Fitting a nanobody to a SAM domain

A glutamate, with its negatively charged side chain, sits in a loop between helices on the target, a SAM domain-containing protein from Boreoeutheria. The binder is a nanobody of 113 residues, numbered sequentially along its chain. Every structure and binding verdict here is a prediction from a modelled interface, not a measurement.

Target sequence: MPTRPASSPSPDGQDARRPRSRNPSTWTVEDVVWFVKDADPQALGPHVELFRKHEIDGNALLLLKSDMIMKYLGLKLGPALKLCYHIDKLKQAKF

Starting nanobody: QVQLVESGGGLVQPGRSLRLSCAASGYIIVLYDVAWYRQAPGKQRELVASIDALGSTEYADSVKGRFTISRDNGKNTVYLQMNSLKPEDTAVYYCNVNNGKYWGQGTQVTVSS

Here is the predicted structure of the unmutated complex.
């Protein structure tokens, strides 16, 4: 007696959705991915899957330090410092 | 793919100390809430200590002043320092990350004469 078929895959798999809020504390992992891609697509874009793997949402993003970024997300020093620069700008913005 | 490994358990005499470690692969645990739970035979699992993502800590009344939770961000590791151990602290201790999302397999602590 089939009562409930398995769910179909989600029809909306888009990864380019920009955050709806400027407040990083409300950001999901996908909001963070958008932010990282937008900040520097060439240097940071290839690394966004690690942000998903580690489930880095907005709150986690604000806690990242350069040593964590290099060690766990695989960025070299230059790109890691660029990411930290953009994170620092978020921390200084008014919400 | 997220693996949490507790270590540092063992058999010790009352009054002695142990330090438990919770280390992770595949996940940066020091960015999230981390807690130690324990479960003695025939009893419910109970919260022992927690540290939130911002470093704020909480303790069960039964361990306050004896246990200290801490973290080392550079090692992606959370610790439970257990001093002045009592037979009542005998249990399997579990690391929990991200408010119930990930659990380790546990490490046994036995405090006995």
């Amino acid at each position: 007696m089939p009562t409930r078929p398995a769910s179909s895959p989600s029809p909306d798999g888009q990864d380019a959705r920009r955050p709806r809020s400027r407040n990083p504390s409300t950001w999901t992992v996908e909001d963070v991915v958008w932010f990282v891609k937008d900040a520097d697509p060439q240097a940071l874009g290839p690394h966004v899957e690690l942000f998903r793997k580690h489930e880095i949402d907005g709150n986690a993003l604000l806690l990242l330090k350069s040593d964590m970024i290099m060690k766990y997300l695989g960025l070299k020093l230059g790109p890691a410092l660029k990411l930290c620069y953009h994170i620092d700008k978020l921390k200084q913005a008014k919400f | 793919q997220v693996q949490l490994v507790e270590s540092g358990g063992g058999l010790v005499q009352p009054g002695r100390s142990l330090r438990l470690s919770c280390a992770a692969s595949g996940y940066i645990i020091v960015l999230y809430d981390v807690a130690w739970y324990r479960q003695a035979p025939g009893k419910q699992r109970e919260l022992v200590a927690s540290i939130d993502a911002l470093g704020s800590t909480e303790y069960a009344d039964s361990v306050k002043g004896r246990f200290t939770i801490s973290r080392d961000n550079g090692k992606n590791t959370v610790y439970l320092q257990m001093n002045s151990l009592k037979p009542e602290d005998t249990a399997v201790y579990y690391c929990n990350v991200n408010n119930g999302k990930y659990w380790g397999q546990g490490t046994q602590v036995t405090v006995s004469s």

The glutamate is the target's E55. At the start, the nanobody meets it and neighbouring H54 with Y27, I28 and Y32 from its first binding loop, CDR1, while K101 and Y102 reach E55 from CDR3. The nanobody's L31 lies against the target's A60, L63 and L64, and its framework meets the target's M68, K71 and Y72.

Each round makes changes to the template, meaning the best design so far, and is judged against it. All changes are in the nanobody.

Round 1. Do G26H, Y27N, L31F and Y102K make the nanobody a weaker binder?

Result: Yes, it is predicted to be far weaker, and the template stays. The variant has no reliable pose, so only its old contacts are known. Y27 and Y102 both hydrogen-bond to the target's E55, L31 fills a nonpolar patch, and G26 grazes the target's K53 and H54. Replacing both tyrosines while adding bulk at the other two positions may disturb too much at once.

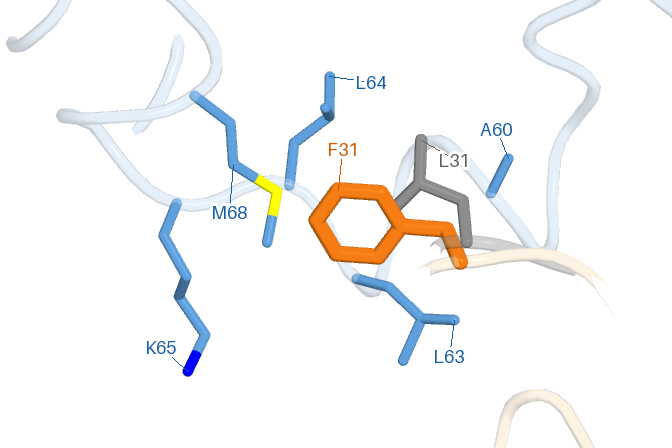
L31F laid onto the template's pose near the target's A60, L63, L64 and M68, with the old side chain gray, the new one orange and target residues blue. Throughout, dashed lines are the polar contacts of just the one model drawn; the discussion ignores those that don't recur across predictions.

Round 2. Is the variant with L31V, Y32F, A53G and L54I predicted to improve on the template?

Result: No, it is a large step backward, with no dependable placement on the target. Phenylalanine lacks the hydroxyl that lets Y32 bond to the backbone of the target's H54 and E55, and valine has less reach than L31. These seem likelier causes than the changes in CDR2, where A53 and L54 only brush the target's L63.

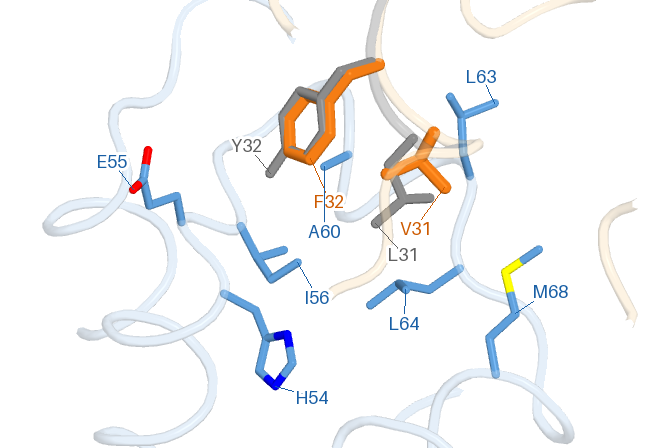
Y32F and L31V near the target's H54, E55, A60, L63 and L64.

Round 3. Do L31T, Y32R, L54F and N98Q leave affinity intact?

Result: No, predicted affinity drops sharply, and the pose is uncertain. Threonine offers a small polar group to the nonpolar patch under L31, and flexible arginine may not reproduce the backbone bonds of Y32. The nanobody's L54 and N98 have only glancing contacts in the template, and the effects of changing them cannot be separated out.

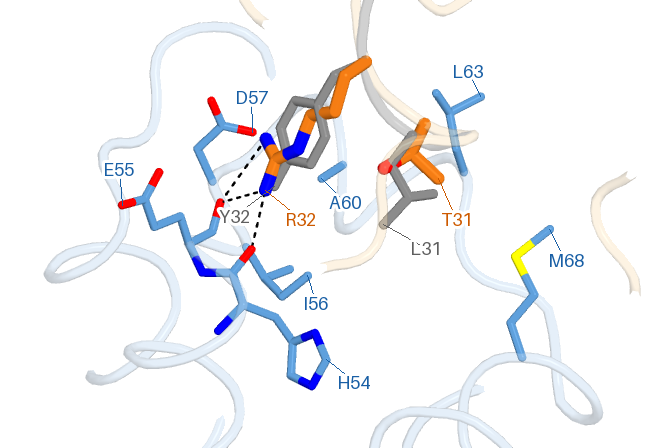
Y32R and L31T near the target's H54, E55, A60 and L63.

Round 4. After G26Y, Y27L, L31F and K101N, does the nanobody attach better?

Result: No, it is expected to attach much less well, and no convincing complex emerges. Leucine cannot make the hydrogen bond from Y27 to the target's E55, and neutral asparagine cannot make the salt bridge from K101. Losing both plausibly matters, though the larger side chains at 26 and 31 may contribute.

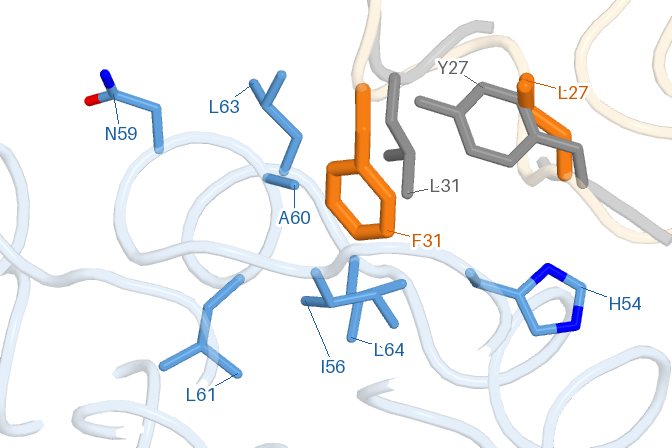
L31F and Y27L laid onto the template's pose near the target's H54, A60, L63 and L64.

Round 5. Is the nanobody a worse binder after Y27R, I28M, Y32W and Y102V?

Result: Yes, it is predicted to bind far worse, without a settled pose. All three tyrosines that bond to the target's H54 and E55 stretch are replaced, as is I28, which nestles against the target's H54 and Y72. Arginine could in principle pair with E55, but a complementary charge does not rescue this combination.

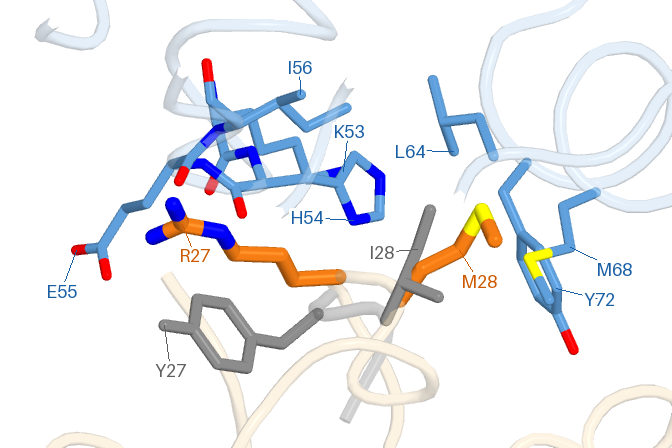
Y27R and I28M laid onto the template's pose near the target's H54, E55 and Y72.

Round 6. Do V34T and D52T weaken or strengthen the grip on the target?

Result: They strengthen the predicted grip, and both enter the template. Neither position, 34 in CDR1 or 52 in CDR2, holds a lasting contact with the target before or after, so contacts do not explain the gain. An effect on loop shape or the removal of a negative charge is possible.

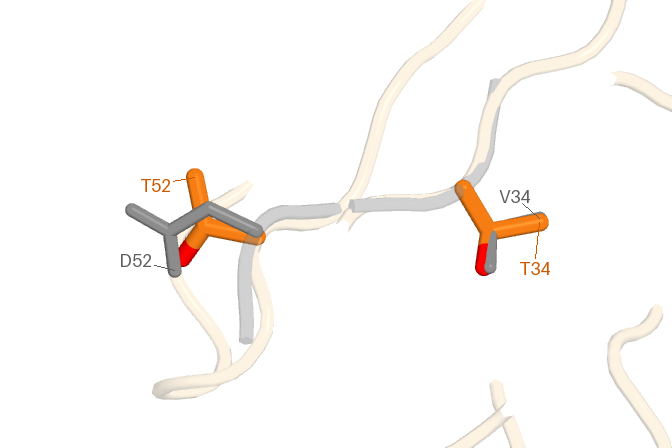
V34T and D52T, with no target residue close enough to be drawn.

Round 7. Do L31M, Y32W, L54S and Y102K make the new template a weaker binder?

Result: Yes, far weaker in the prediction, which yields no trustworthy pose. Tryptophan may be too bulky where Y32 meets the target's backbone, and lysine gives up the ring that Y102 rests against the target's E55. Methionine keeps position 31 nonpolar but alters its shape, while serine shortens a residue that hardly reaches the target. No single cause can be picked out.

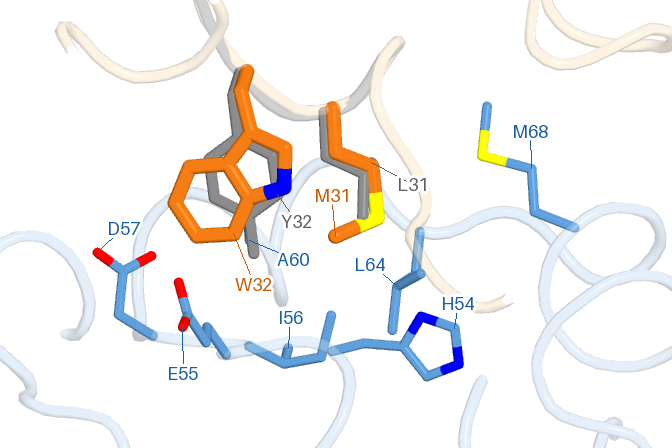
Y32W and L31M laid onto the template's pose near the target's H54, E55, A60 and L64.

Round 8. Should we expect Y27W, I28A, L31T and Y102N to improve on the template?

Result: No, the prediction is a big step backward, and the variant cannot be placed with confidence. Shrinking I28 and L31 removes nonpolar surface that lies against the target, and two tyrosine partners of the target's E55 go at the same time. Both packing and hydrogen bonding probably suffer.

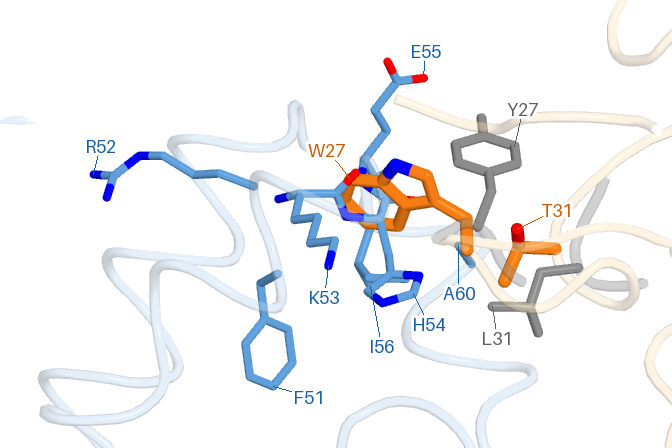
Y27W and L31T laid onto the template's pose near the target's K53, H54, E55 and A60.

Round 9. Do L31I and Y32N preserve affinity?

Result: No, predicted affinity drops, and the template stays. Branched I31 keeps the target's A60 and L63 but trades L64 for M68. N32 makes no stable contact, giving up the tyrosine's bonds to the backbone of the target's H54 and E55 and its packing against A60. Asparagine can form hydrogen bonds, but it seems too short or poorly aimed to do so here.

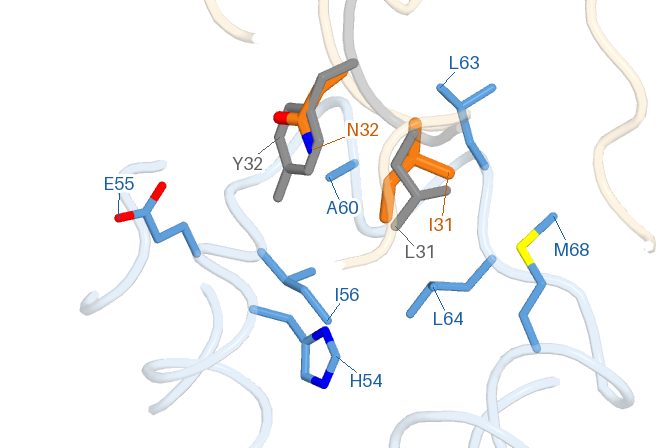
L31I and Y32N near the target's H54, E55, A60, L63, L64 and M68.

Round 10. Does the nanobody attach better after Y32H alone?

Result: Yes, it is predicted to attach better, and H32 joins the template. Histidine keeps the bond to the backbone of the target's H54. It gives up the E55 backbone bond and the A60 contact, and lies against E55 instead. The nanobody's N98, in CDR3, also gains a hydrogen bond to E55. The gain belongs to this one change, perhaps because a smaller polar ring lets both loops settle around the glutamate.

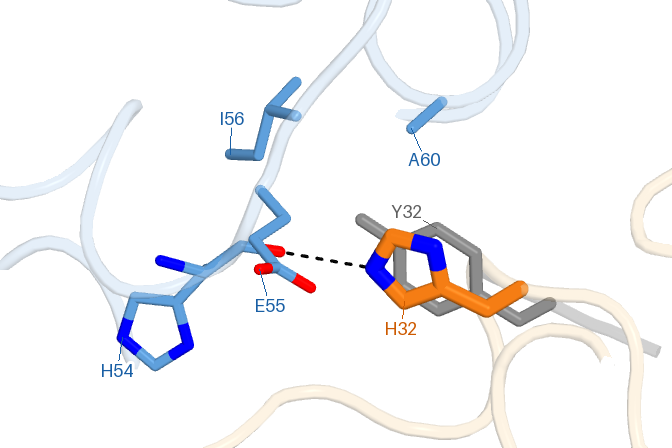
Y32H near the target's H54, E55, I56 and A60.

Round 11. Is the nanobody a worse binder after D33P, A53G, L54F and E58N?

Result: No, it is predicted to bind better, and all four changes are carried forward. In CDR2, where L54 only skims the target's L63, F54 spreads across the target's N59, L62 and L63. A broad aromatic ring suits this largely nonpolar helix surface. G53 still just brushes L63, and positions 33 and 58 lose negative charges without engaging the target. F54 is the likeliest contributor, but it is not tested alone, and it also appears in the losing combination of round 3.

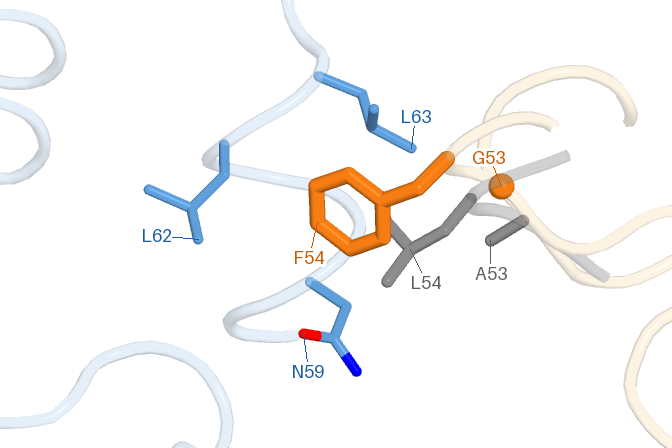
L54F and A53G near the target's N59, L62 and L63.

Round 12. Do I28E and L31F loosen or tighten the hold on the target?

Result: They greatly loosen the predicted hold. E28 keeps the target's Y72 but loses both the packing and the backbone bond with H54. F31 leaves the target's A60 and L63, keeps L64, and reaches H54, I56, M68 and Y72. Elsewhere, the nanobody's V30 and K101 gain packing, while its Y27, F54 and N73 lose their contacts with the target's H54, N59 and M68, respectively. The larger ring and the new charge may together push the nanobody out of its close fit.

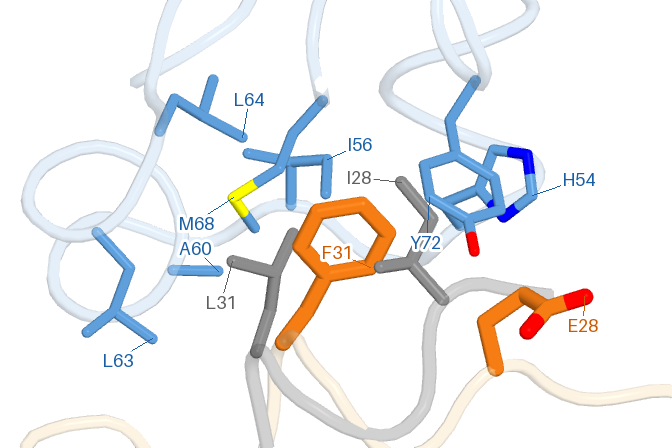
L31F and I28E near the target's H54, I56, L64, M68 and Y72.

Round 13. Do the reversions H32Y and F54L make the nanobody a weaker binder?

Result: Yes, a much weaker one is predicted. Y32 bonds to the backbone of the target's H54, E55 and I56 and regains A60, but L54 lets go of the target's N59 and L62 and scarcely meets L63. Extra hydrogen bonds do not guarantee a better design. The loss fits round 10 and supports a role for F54, though the two effects are mixed.

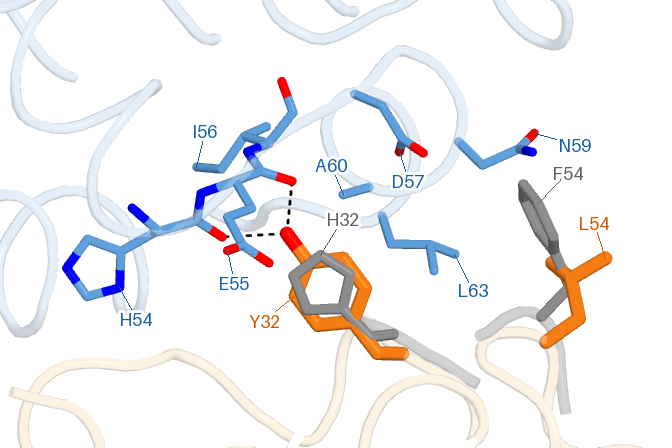
H32Y and F54L near the target's H54, E55, I56, N59 and L63.

Round 14. Is the variant with I28L and H32F predicted to be an improvement?

Result: No, it falls far behind the template. L28 retains the target's Y72 but loses its packing and backbone bond with H54. F32 lies against the target's E55 and A60, yet its ring has no polar atom to bond with the H54 backbone. Two modest-looking changes thus release the same target residue, which probably explains the drop.

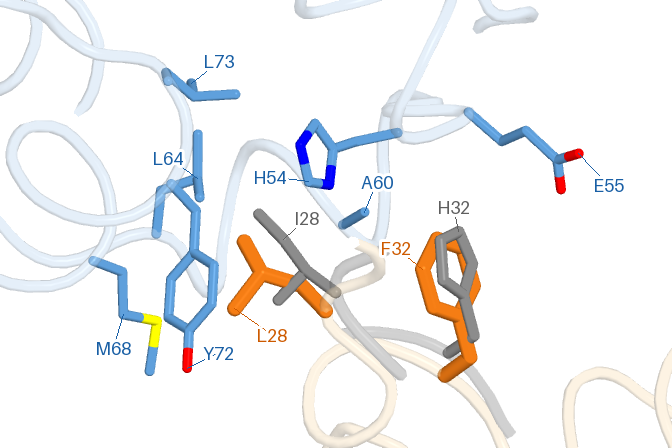
I28L and H32F near the target's H54, E55, A60 and Y72.

Round 15. Does affinity survive the reversions H32Y, T52D, F54L and N58E?

Result: No, predicted affinity falls steeply. Y32 recovers its original backbone bonds and the target's A60, while L54 again gives up the broad contact with the target's N59, L62 and L63. D52 and E58 restore negative charges without engaging the target. Round 13 shows a large loss without those two, so their own cost is unclear.

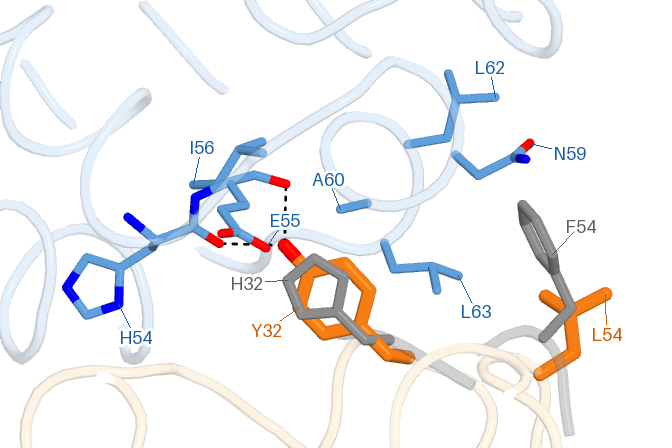
H32Y and F54L near the target's H54, E55, N59, L62 and L63.

Round 16. After Y27H, F54T, N98F and Y102T, does the nanobody attach better?

Result: No, it is expected to attach far less well. H27 only grazes the target's K53 and H54, T102 makes no lasting contact, and F98 merely lies against the target's E55. Each position loses its hydrogen bond to that glutamate. Small T54 also uncovers most of the helix patch, and a new contact between the nanobody's L31 and the target's M68 evidently does not compensate.

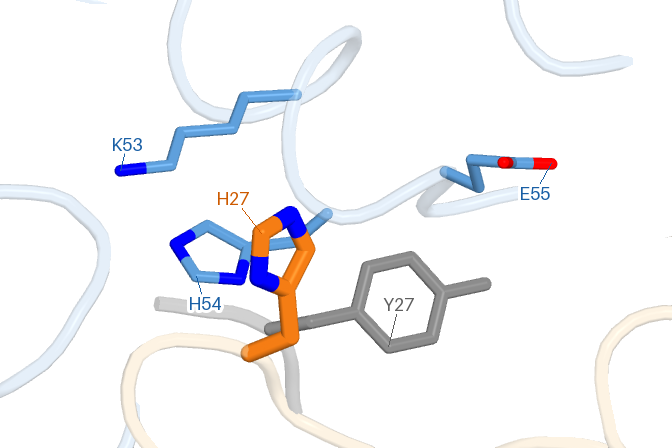
Y27H near the target's K53, H54 and E55.

The best design overall comes from round 11 and carries Y32H, D33P, V34T, D52T, A53G, L54F and E58N. It is predicted to bind far better than the starting nanobody, with a confidently modelled interface.

Final nanobody: QVQLVESGGGLVQPGRSLRLSCAASGYIIVLHPTAWYRQAPGKQRELVASITGFGSTNYADSVKGRFTISRDNGKNTVYLQMNSLKPEDTAVYYCNVNNGKYWGQGTQVTVSS

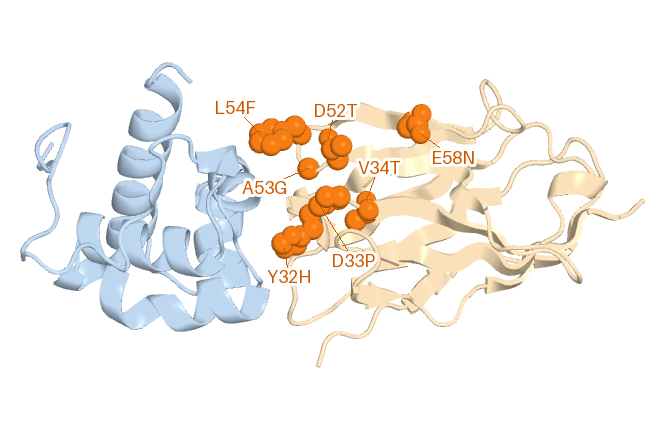
The whole final complex, with the target pale blue, the nanobody pale orange and the side chains that differ from the start as orange spheres.

The predictions favor surrounding the target's E55 with polar partners: hydrogen bonds from the nanobody's Y27, N98 and Y102, and a salt bridge from K101. Beside the target's H54 they favor isoleucine at 28 and a compact, hydrogen-bonding ring at 32, where histidine outperforms tyrosine in a direct comparison.

On the target's nonpolar surface, they favor leucine at nanobody position 31 against A60, L63 and L64, and phenylalanine at 54 against N59, L62 and L63. The framework residues N73, G74 and N76 meet the target's M68, K71 and Y72, but their importance is untested.

The predictions argue against stripping E55 of its partners, loosening the hold on the target's H54, reshaping the nanobody's L31 or shrinking its F54. These warnings come from combined changes, so they are firmer for the pattern as a whole than for any one substitution.